Engineer: This site asks a binder to cover hydrophobic side chains, satisfy the backbone of an exposed strand and accommodate several arginines. It belongs to a MmcQ/YjbR family DNA-binding protein from a Gemmatimonadota bacterium.

The target sequence is: MPSFLLNGRFLARFRDNDTVLVLQLATISERDVLMELDPRAFFFTEHYRNYPAVLVRLAEVARPLLIDVVREAWRHVASLPPPRPRKKPARGRKRRERSRGPAAA

The starting minibinder, of 65 residues, is: LDEELERLLRSGDGGASREEAELIFRYVFADETRRLGRPERLRLVELSPEEARRNPPAFTPPDEQ

Co-folded model of the target and the binder:
């Protein structure tokens, strides 16, 4: 999936054969405002209910509005600190072998 | 020139193509970078479904970190 990364952080992704744009927002409230402003163009799926992102139907969104929301998303993501590396057992885990199963949940 | 590009990008009703959306992202990047005076990095990358789930997950619940 084609994805825009700004300073290594998720900014946007094209989905559904390039018909939908997933756009990072600062808050879920911003998504709610956009959905109220243009419910044909802006939506979310259950997957994103608790994540501050909006889905945009590219065929429905007015270009002036798309520019404005992209700029706001850009400004939000640009203000974030650089992403931290994912935790991985690259080293140091051989110091002690642990035979504990996955029961630690 | 940048003003003409923005006017072109804002013109027209009935949506944006994939290419127009990409151009909008690149235009905003150039405009905001110039305004802020800070080096920023915008990259367009092709992520596999697995990579997309990690960064951030497109197909996983938001409560997964």
């Amino acid at each position: 999936m084609p994805s825009f990364l700004l300073n290594g952080r998720f900014l946007a992704r094209f989905r559904d054969n390039d018909t939908v744009l997933v756009l990072q927002l600062a808050t879920i409230s911003e998504r709610d405002v956009l959905m109220e402003l243009d419910p044909r163009a802006f939506f979310f799926t259950e997957h994103y209910r608790n994540y501050p992102a909006v889905l945009v139907r590219l065929a429905e969104v007015a270009r002036p509005l798309l520019i404005d929301v992209v700029r706001e998303a850009w400004r939000h993501v640009a203000s974030l600190p650089p992403p931290r590396p994912r935790k991985k057992p690259a080293r140091g885990r051989k110091r002690r072998e642990r035979s504990r199963g996955p029961a630690a949940a | 020139l940048d003003e003409e590009l923005e006017r072109l990008l804002r013109s027209g009703d009935g949506g944006a193509s994939r290419e127009e959306a990409e151009l909008i992202f690149r235009y905003v990047f150039a405009d905001e970078t110039r305004r802020l005076g800070r080096p920023e990095r915008l990259r367009l990358v092709e992520l596999s479904p697995e990579e997309a789930r990690r960064n951030p997950p497109a197909f996983t619940p938001p409560d997964e970190q």

How do they fit together?

Analyst: The structures and binding effects all come from a computational model, not from measurement. The binder's second helix sets Phe25 among target Phe4, Leu11, Ala12, Leu21, Leu23 and Val70, while its acidic residues pair with target Arg63, Arg71 and Arg75. A binder strand runs along the target's N-terminal strand. Each mutant is built on the best design so far, the incumbent, and compared with it.

Engineer: What does Gly14 to Arg do in the loop after the binder's first helix?

Analyst: It is predicted to be neutral. Glycine only grazes target Ala59, whereas arginine rests against Ala62. Elsewhere, a salt bridge to target Arg71 and a hydrogen bond to Arg63 disappear. The starting design remains the incumbent.

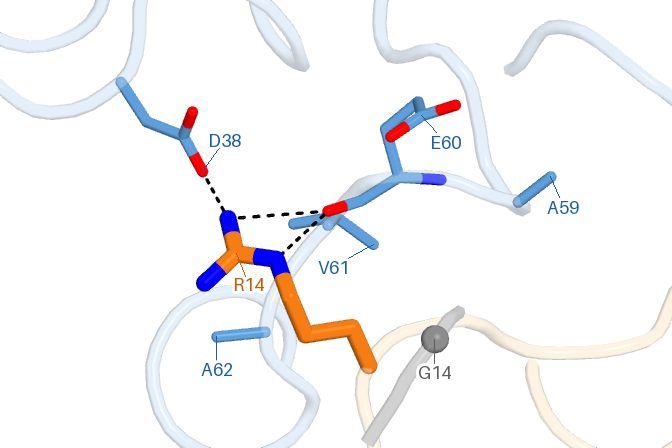
Gly14 to Arg, with the old residue gray, the new one orange, and target residues including Asp38, Ala59 and Ala62 blue. Each close-up shows one of several predicted models, with close polar atoms joined by dashes; the discussion ignores those that don't recur across predictions.

Engineer: What about Arg18 to Tyr, Leu36 to Tyr, Glu40 to Val and Pro56 to Trp together?

Analyst: This mutant is predicted to bind about as well as the incumbent. In the second helix, Tyr18 keeps the packing but loses the salt bridge to target Asp18, and Tyr36 still meets target Trp74. In the loops, Val40 trades a hydrogen bond to target Asn7 for added packing, and Trp56 touches target Leu5 instead of Tyr51. Gains and losses may cancel, and none of these replacements is kept.

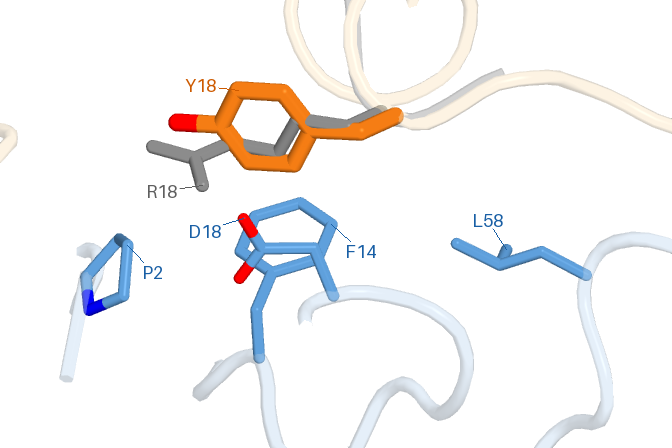
Arg18 to Tyr beside target Pro2, Phe14, Asp18 and Leu58.

Engineer: And Leu8 to Met, Glu22 to Val, Arg35 to Lys and Arg43 to Asn?

Analyst: The combination is predicted to be neutral, so it is dropped. Much of the chemistry is conserved: Val22 still lies against target Phe4 and Phe14, Lys35 remains a positive charge near target arginines, and Asn43 retains the backbone pairing with target Leu5. Met8 gains a backbone hydrogen bond to target Arg63, while its helix loses other contacts.

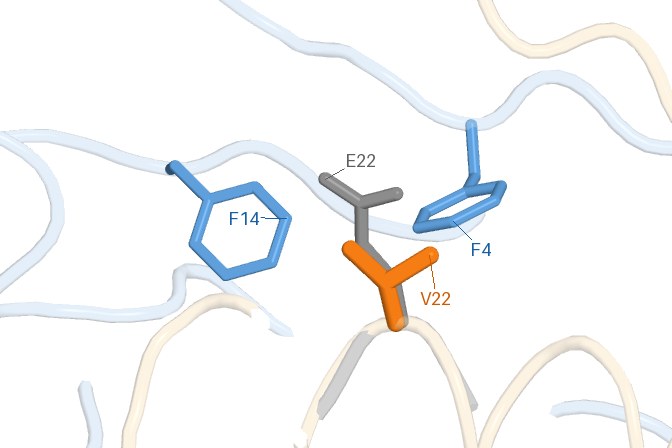
Glu22 to Val beside target Phe4 and Phe14.

Engineer: Suppose Gly14 to Arg comes with Asn55 to Tyr, Pro57 to Ala and Thr60 to Pro in the binder's tail.

Analyst: The modelled interface improves, and this mutant becomes the incumbent. Arg14 now forms a salt bridge with target Asp38 and a hydrogen bond to the backbone of Glu60. The tail positions, previously making little or no contact, engage: Tyr55 with target Leu5 and Phe10, Ala57 with His47 and Tyr51, and Pro60 with His47. Binder Ala58 also settles onto target Phe10. Since Arg14 alone is neutral, the tail probably contributes, but no single replacement can take the credit.

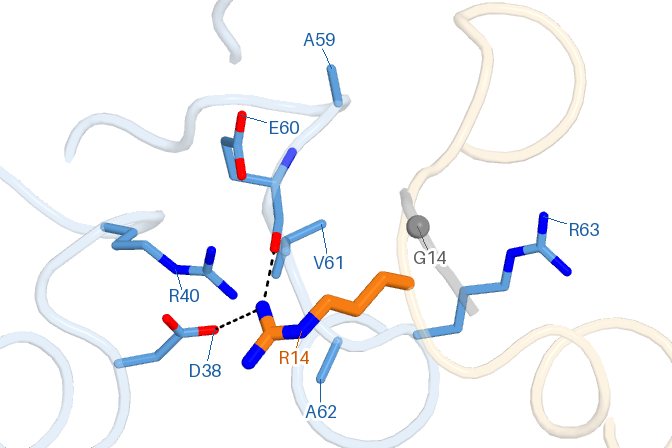
Gly14 to Arg with target Asp38, Arg40, Glu60 and Ala62.

Engineer: Does Glu64 to Gln, near the binder's C-terminus, matter?

Analyst: Predicted binding is essentially unchanged. Both side chains merely brush target Arg15, and glutamine also skims His47, so this position seems peripheral. Glu64 stays.

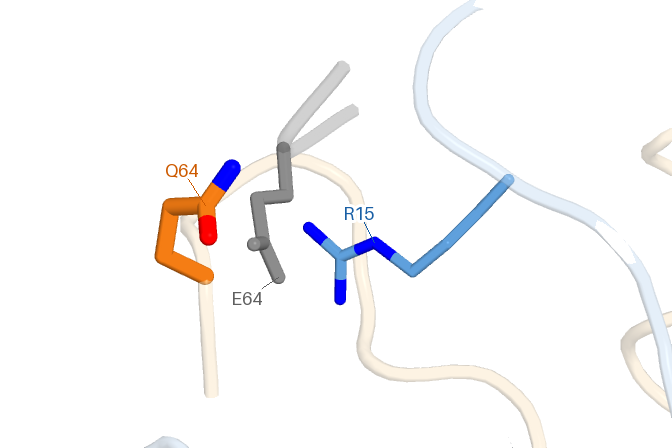
Glu64 to Gln near target Arg15, with the old binder laid onto the new pose.

Engineer: How does Pro56 to Tyr fare in the tail?

Analyst: It is predicted to be neutral and is not kept. Tyrosine lies against target Phe10 and Tyr51 and hydrogen-bonds to Arg13, but the backbone hydrogen bonds from binder positions 56 and 57 to target His47 vanish. The tail appears to exchange one set of contacts for another.

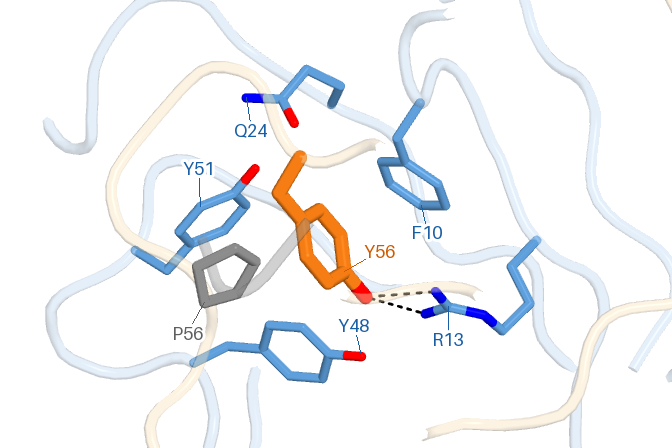
Pro56 to Tyr near target Phe10, Arg13 and Tyr51, with the old binder superimposed on the new pose.

Engineer: What about Gly12 to Ile, in the loop after the first helix?

Analyst: This mutant is predicted to bind better and becomes the incumbent. Its own contacts do not explain why: glycine hardly reaches target Arg63, and isoleucine hardly reaches Pro64. Binder Arg14 gains packing against target Arg40 and Glu60, so a less flexible residue may help position the loop.

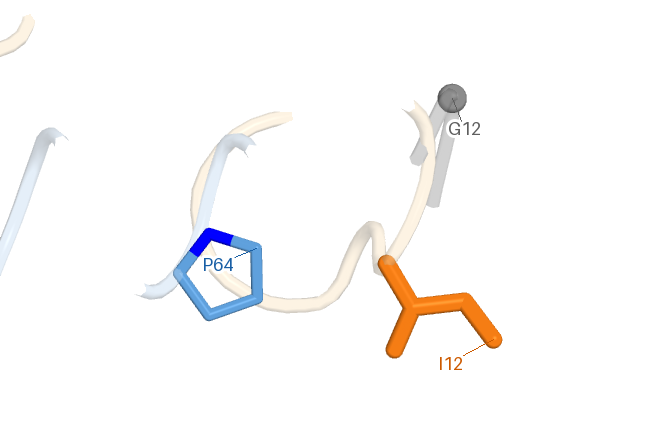
Gly12 to Ile near target Pro64, with the old binder laid onto the new pose.

Engineer: And Asp2 to Phe, at the start of the first helix?

Analyst: That is predicted to be deleterious, so Asp2 stays. Neither residue has a lasting contact with the target, though binder Arg14 loses its new packing. Any cause is probably indirect. Aspartate generally suits a helix's N-terminal end, and phenylalanine may not.

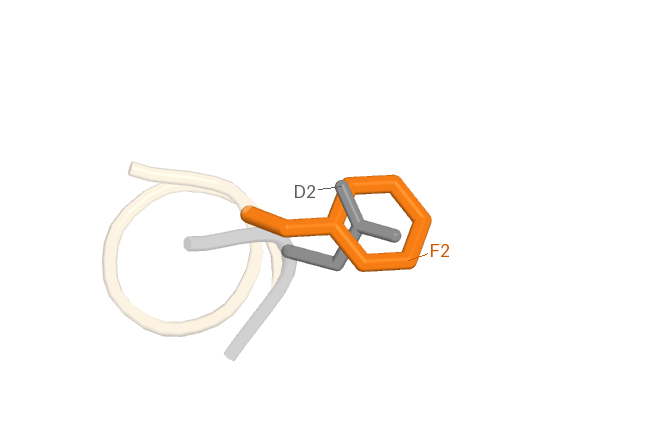
Asp2 to Phe, with no target residue close enough to draw.

Engineer: What happens on reversing a charge in the second helix, with Arg35 to Asp?

Analyst: The modelled interface holds level. The replacement removes a positive charge near target Arg75, but aspartate finds no stable partner, and binder Leu36 slips off target Trp74. Relieving the apparent repulsion brings no net gain, and Arg35 remains.

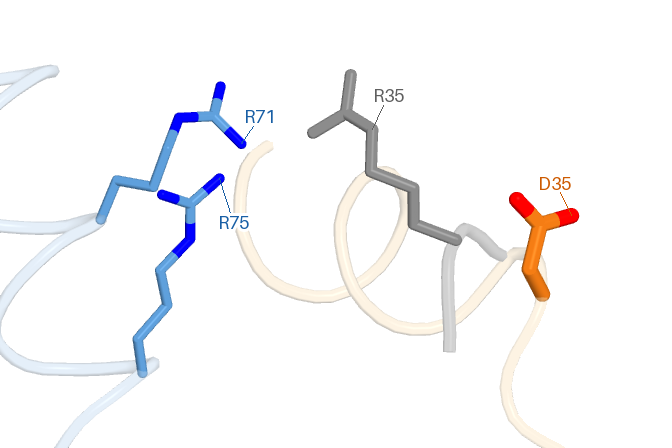
Arg35 to Asp with target Arg71 and Arg75.

Engineer: Back in the tail, what does Ala58 to Leu do?

Analyst: The mutant is predicted to bind worse and is set aside. Alanine sits against target Phe10 and makes backbone hydrogen bonds to Arg13 and Tyr48. Leucine keeps the packing but loses those bonds, perhaps because its bulk displaces the backbone.

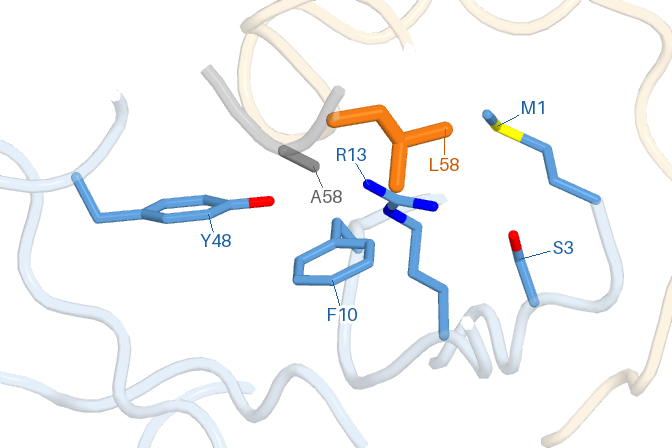
Ala58 to Leu among target Phe10, Arg13 and Tyr48.

Engineer: And Ala58 to Glu?

Analyst: The modelled interface deteriorates. Glutamate gives up alanine's contacts for a salt bridge with target Arg86. Binder Pro60 picks up packing, but Tyr55 leaves target Phe10 and Ala57 loses its bond to target His47. The new ion pair apparently cannot pay for the rearranged tail.

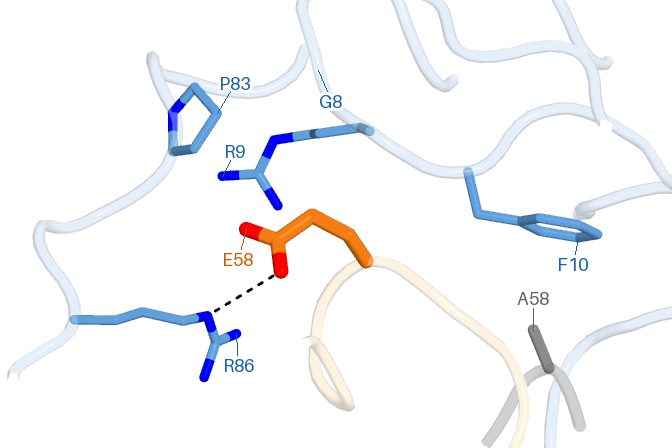
Ala58 to Glu near target Arg9, Phe10 and Arg86, with the old binder superimposed on the new pose.

Engineer: What about the opposite charge, Ala58 to Lys?

Analyst: It too is predicted to be deleterious. Lysine holds no steady contact, and the tail shifts again, despite a new salt bridge from binder Asp63 to target Arg15. With hydrophobic, acidic and basic replacements all faring worse, size is the likely common problem. Ala58 stays.

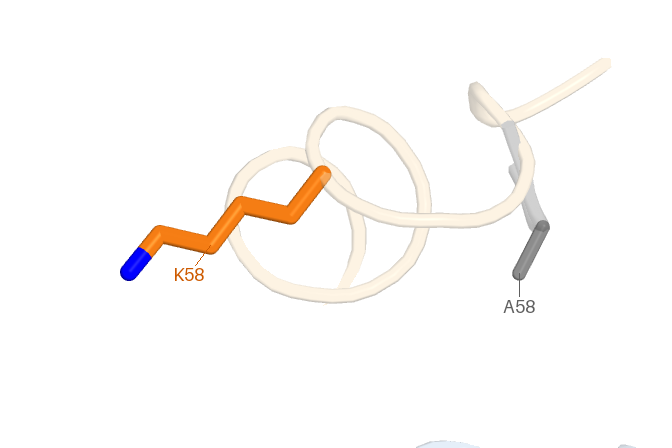
Ala58 to Lys, with the old binder laid onto the new pose and no target residue near enough to draw.

Engineer: How does Glu20 to Trp fare in the second helix?

Analyst: It is predicted to bind worse, so Glu20 is retained. Glutamate forms a salt bridge with target Arg63, whereas tryptophan only leans against it, and binder Arg14 loses packing too. Charge pairing seems more useful here than aromatic surface.

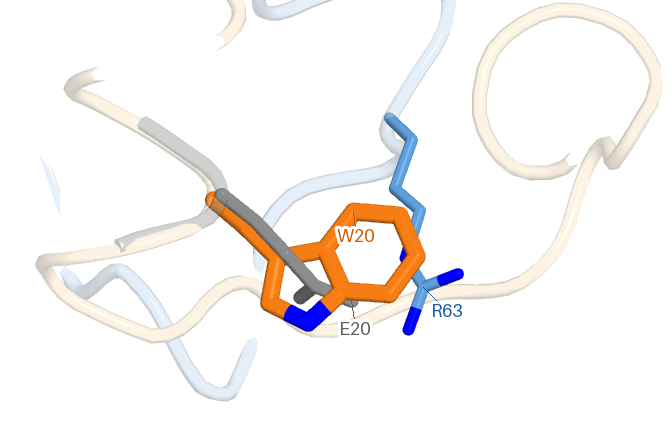
Glu20 to Trp beside target Arg63.

Engineer: And Phe29 to Met, further along that helix?

Analyst: The predicted effect is neutral. Either side chain contacts target Trp74, although binder Leu36 loses touch with that ring in the mutant. An aromatic ring seems dispensable at position 29, but the incumbent stands.

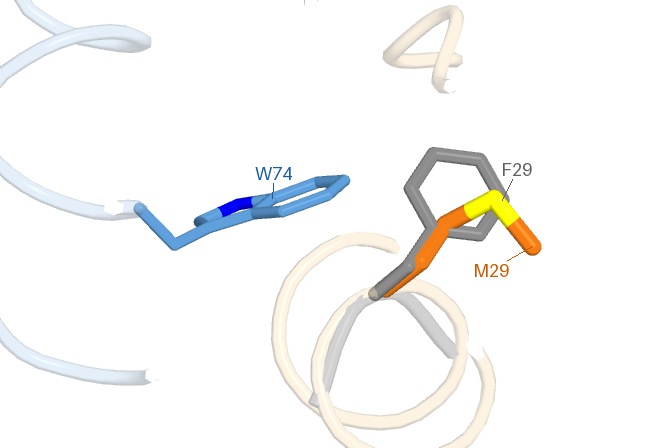
Phe29 to Met beside target Trp74.

Engineer: What does Arg18 to Leu do on its own?

Analyst: The modelled interface deteriorates, and Arg18 stays. Leucine still touches target Phe14 and Asp18, but loses the salt bridge and the packing against Pro2. Binder Leu47 and Ala52 also release target Met1. The earlier Tyr18 mutant lacks the salt bridge yet keeps Pro2 and is neutral, so reach may matter as well as charge, though its other replacements cloud the comparison.

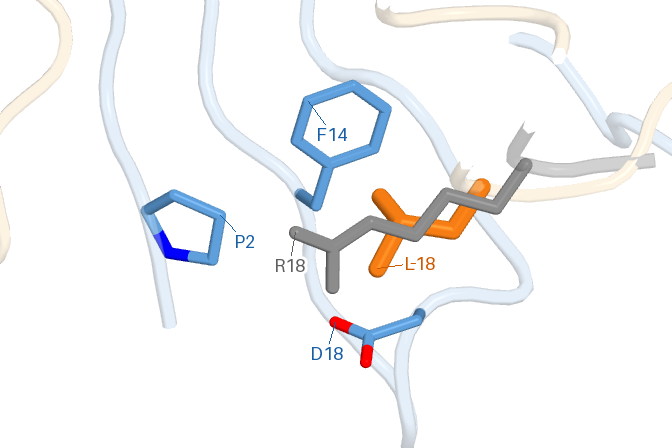
Arg18 to Leu beside target Pro2, Phe14 and Asp18.

Engineer: What about Glu40 to Phe, in the loop before the binder's strand?

Analyst: This replacement is predicted to be beneficial and is kept. Glutamate hydrogen-bonds to target Asn7 and touches Trp74. Phenylalanine gives up that bond and nestles against target Leu6, Trp74 and Ala78, a nonpolar patch that plausibly suits a ring better than a carboxylate.

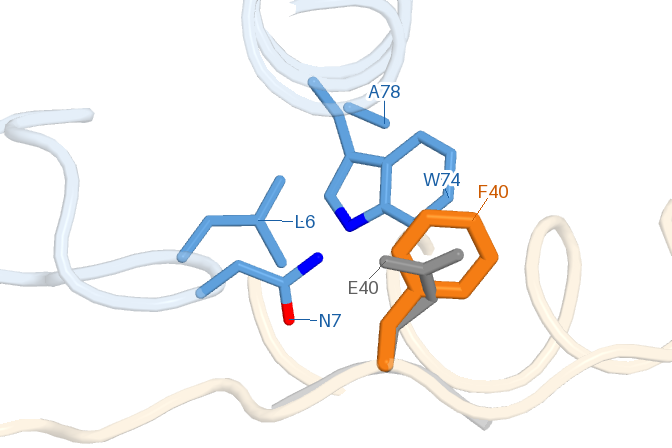
Glu40 to Phe among target Leu6, Asn7, Trp74 and Ala78.

Engineer: Which design is best overall?

Analyst: The one carrying Gly12 to Ile, Gly14 to Arg, Glu40 to Phe, Asn55 to Tyr, Pro57 to Ala and Thr60 to Pro. It is predicted to bind far better than the start, with a confidently modelled interface.

Its sequence is: LDEELERLLRSIDRGASREEAELIFRYVFADETRRLGRPFRLRLVELSPEEARRYPAAFPPPDEQ

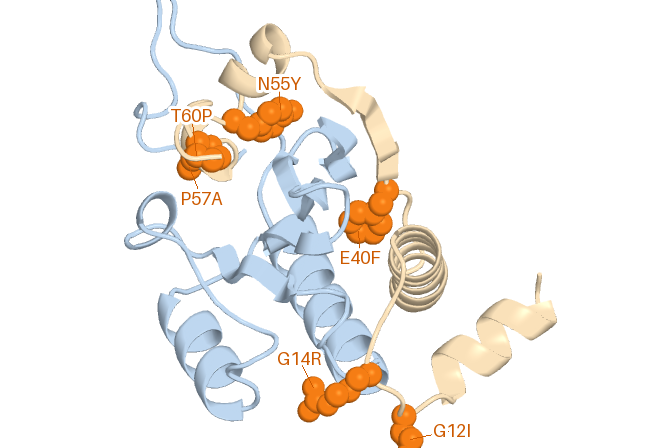
The final complex, with the target pale blue, the binder pale orange and side chains that differ from the start as orange spheres.

Engineer: So what does this target want from a binder?

Analyst: The predictions favor a hydrophobic helix face, with binder Ile24, Phe25 and Val28 around target Val70, and a strand pairing with the target's N-terminal backbone. Acidic binder residues at 20, 31 and 32 meet the target's arginines. Apart from Glu20, support for these comes mainly from contacts rather than replacements.

Around that core, the predictions favor phenylalanine at binder position 40, a hydrophobic side chain at 29 and a long one, such as arginine, at 18. They also favor Ile12, and Arg14 together with the Tyr55, Ala57 and Pro60 tail. They argue against enlarging Ala58, shortening Arg18 to leucine, or trading the acids at 2 and 20 for aromatics.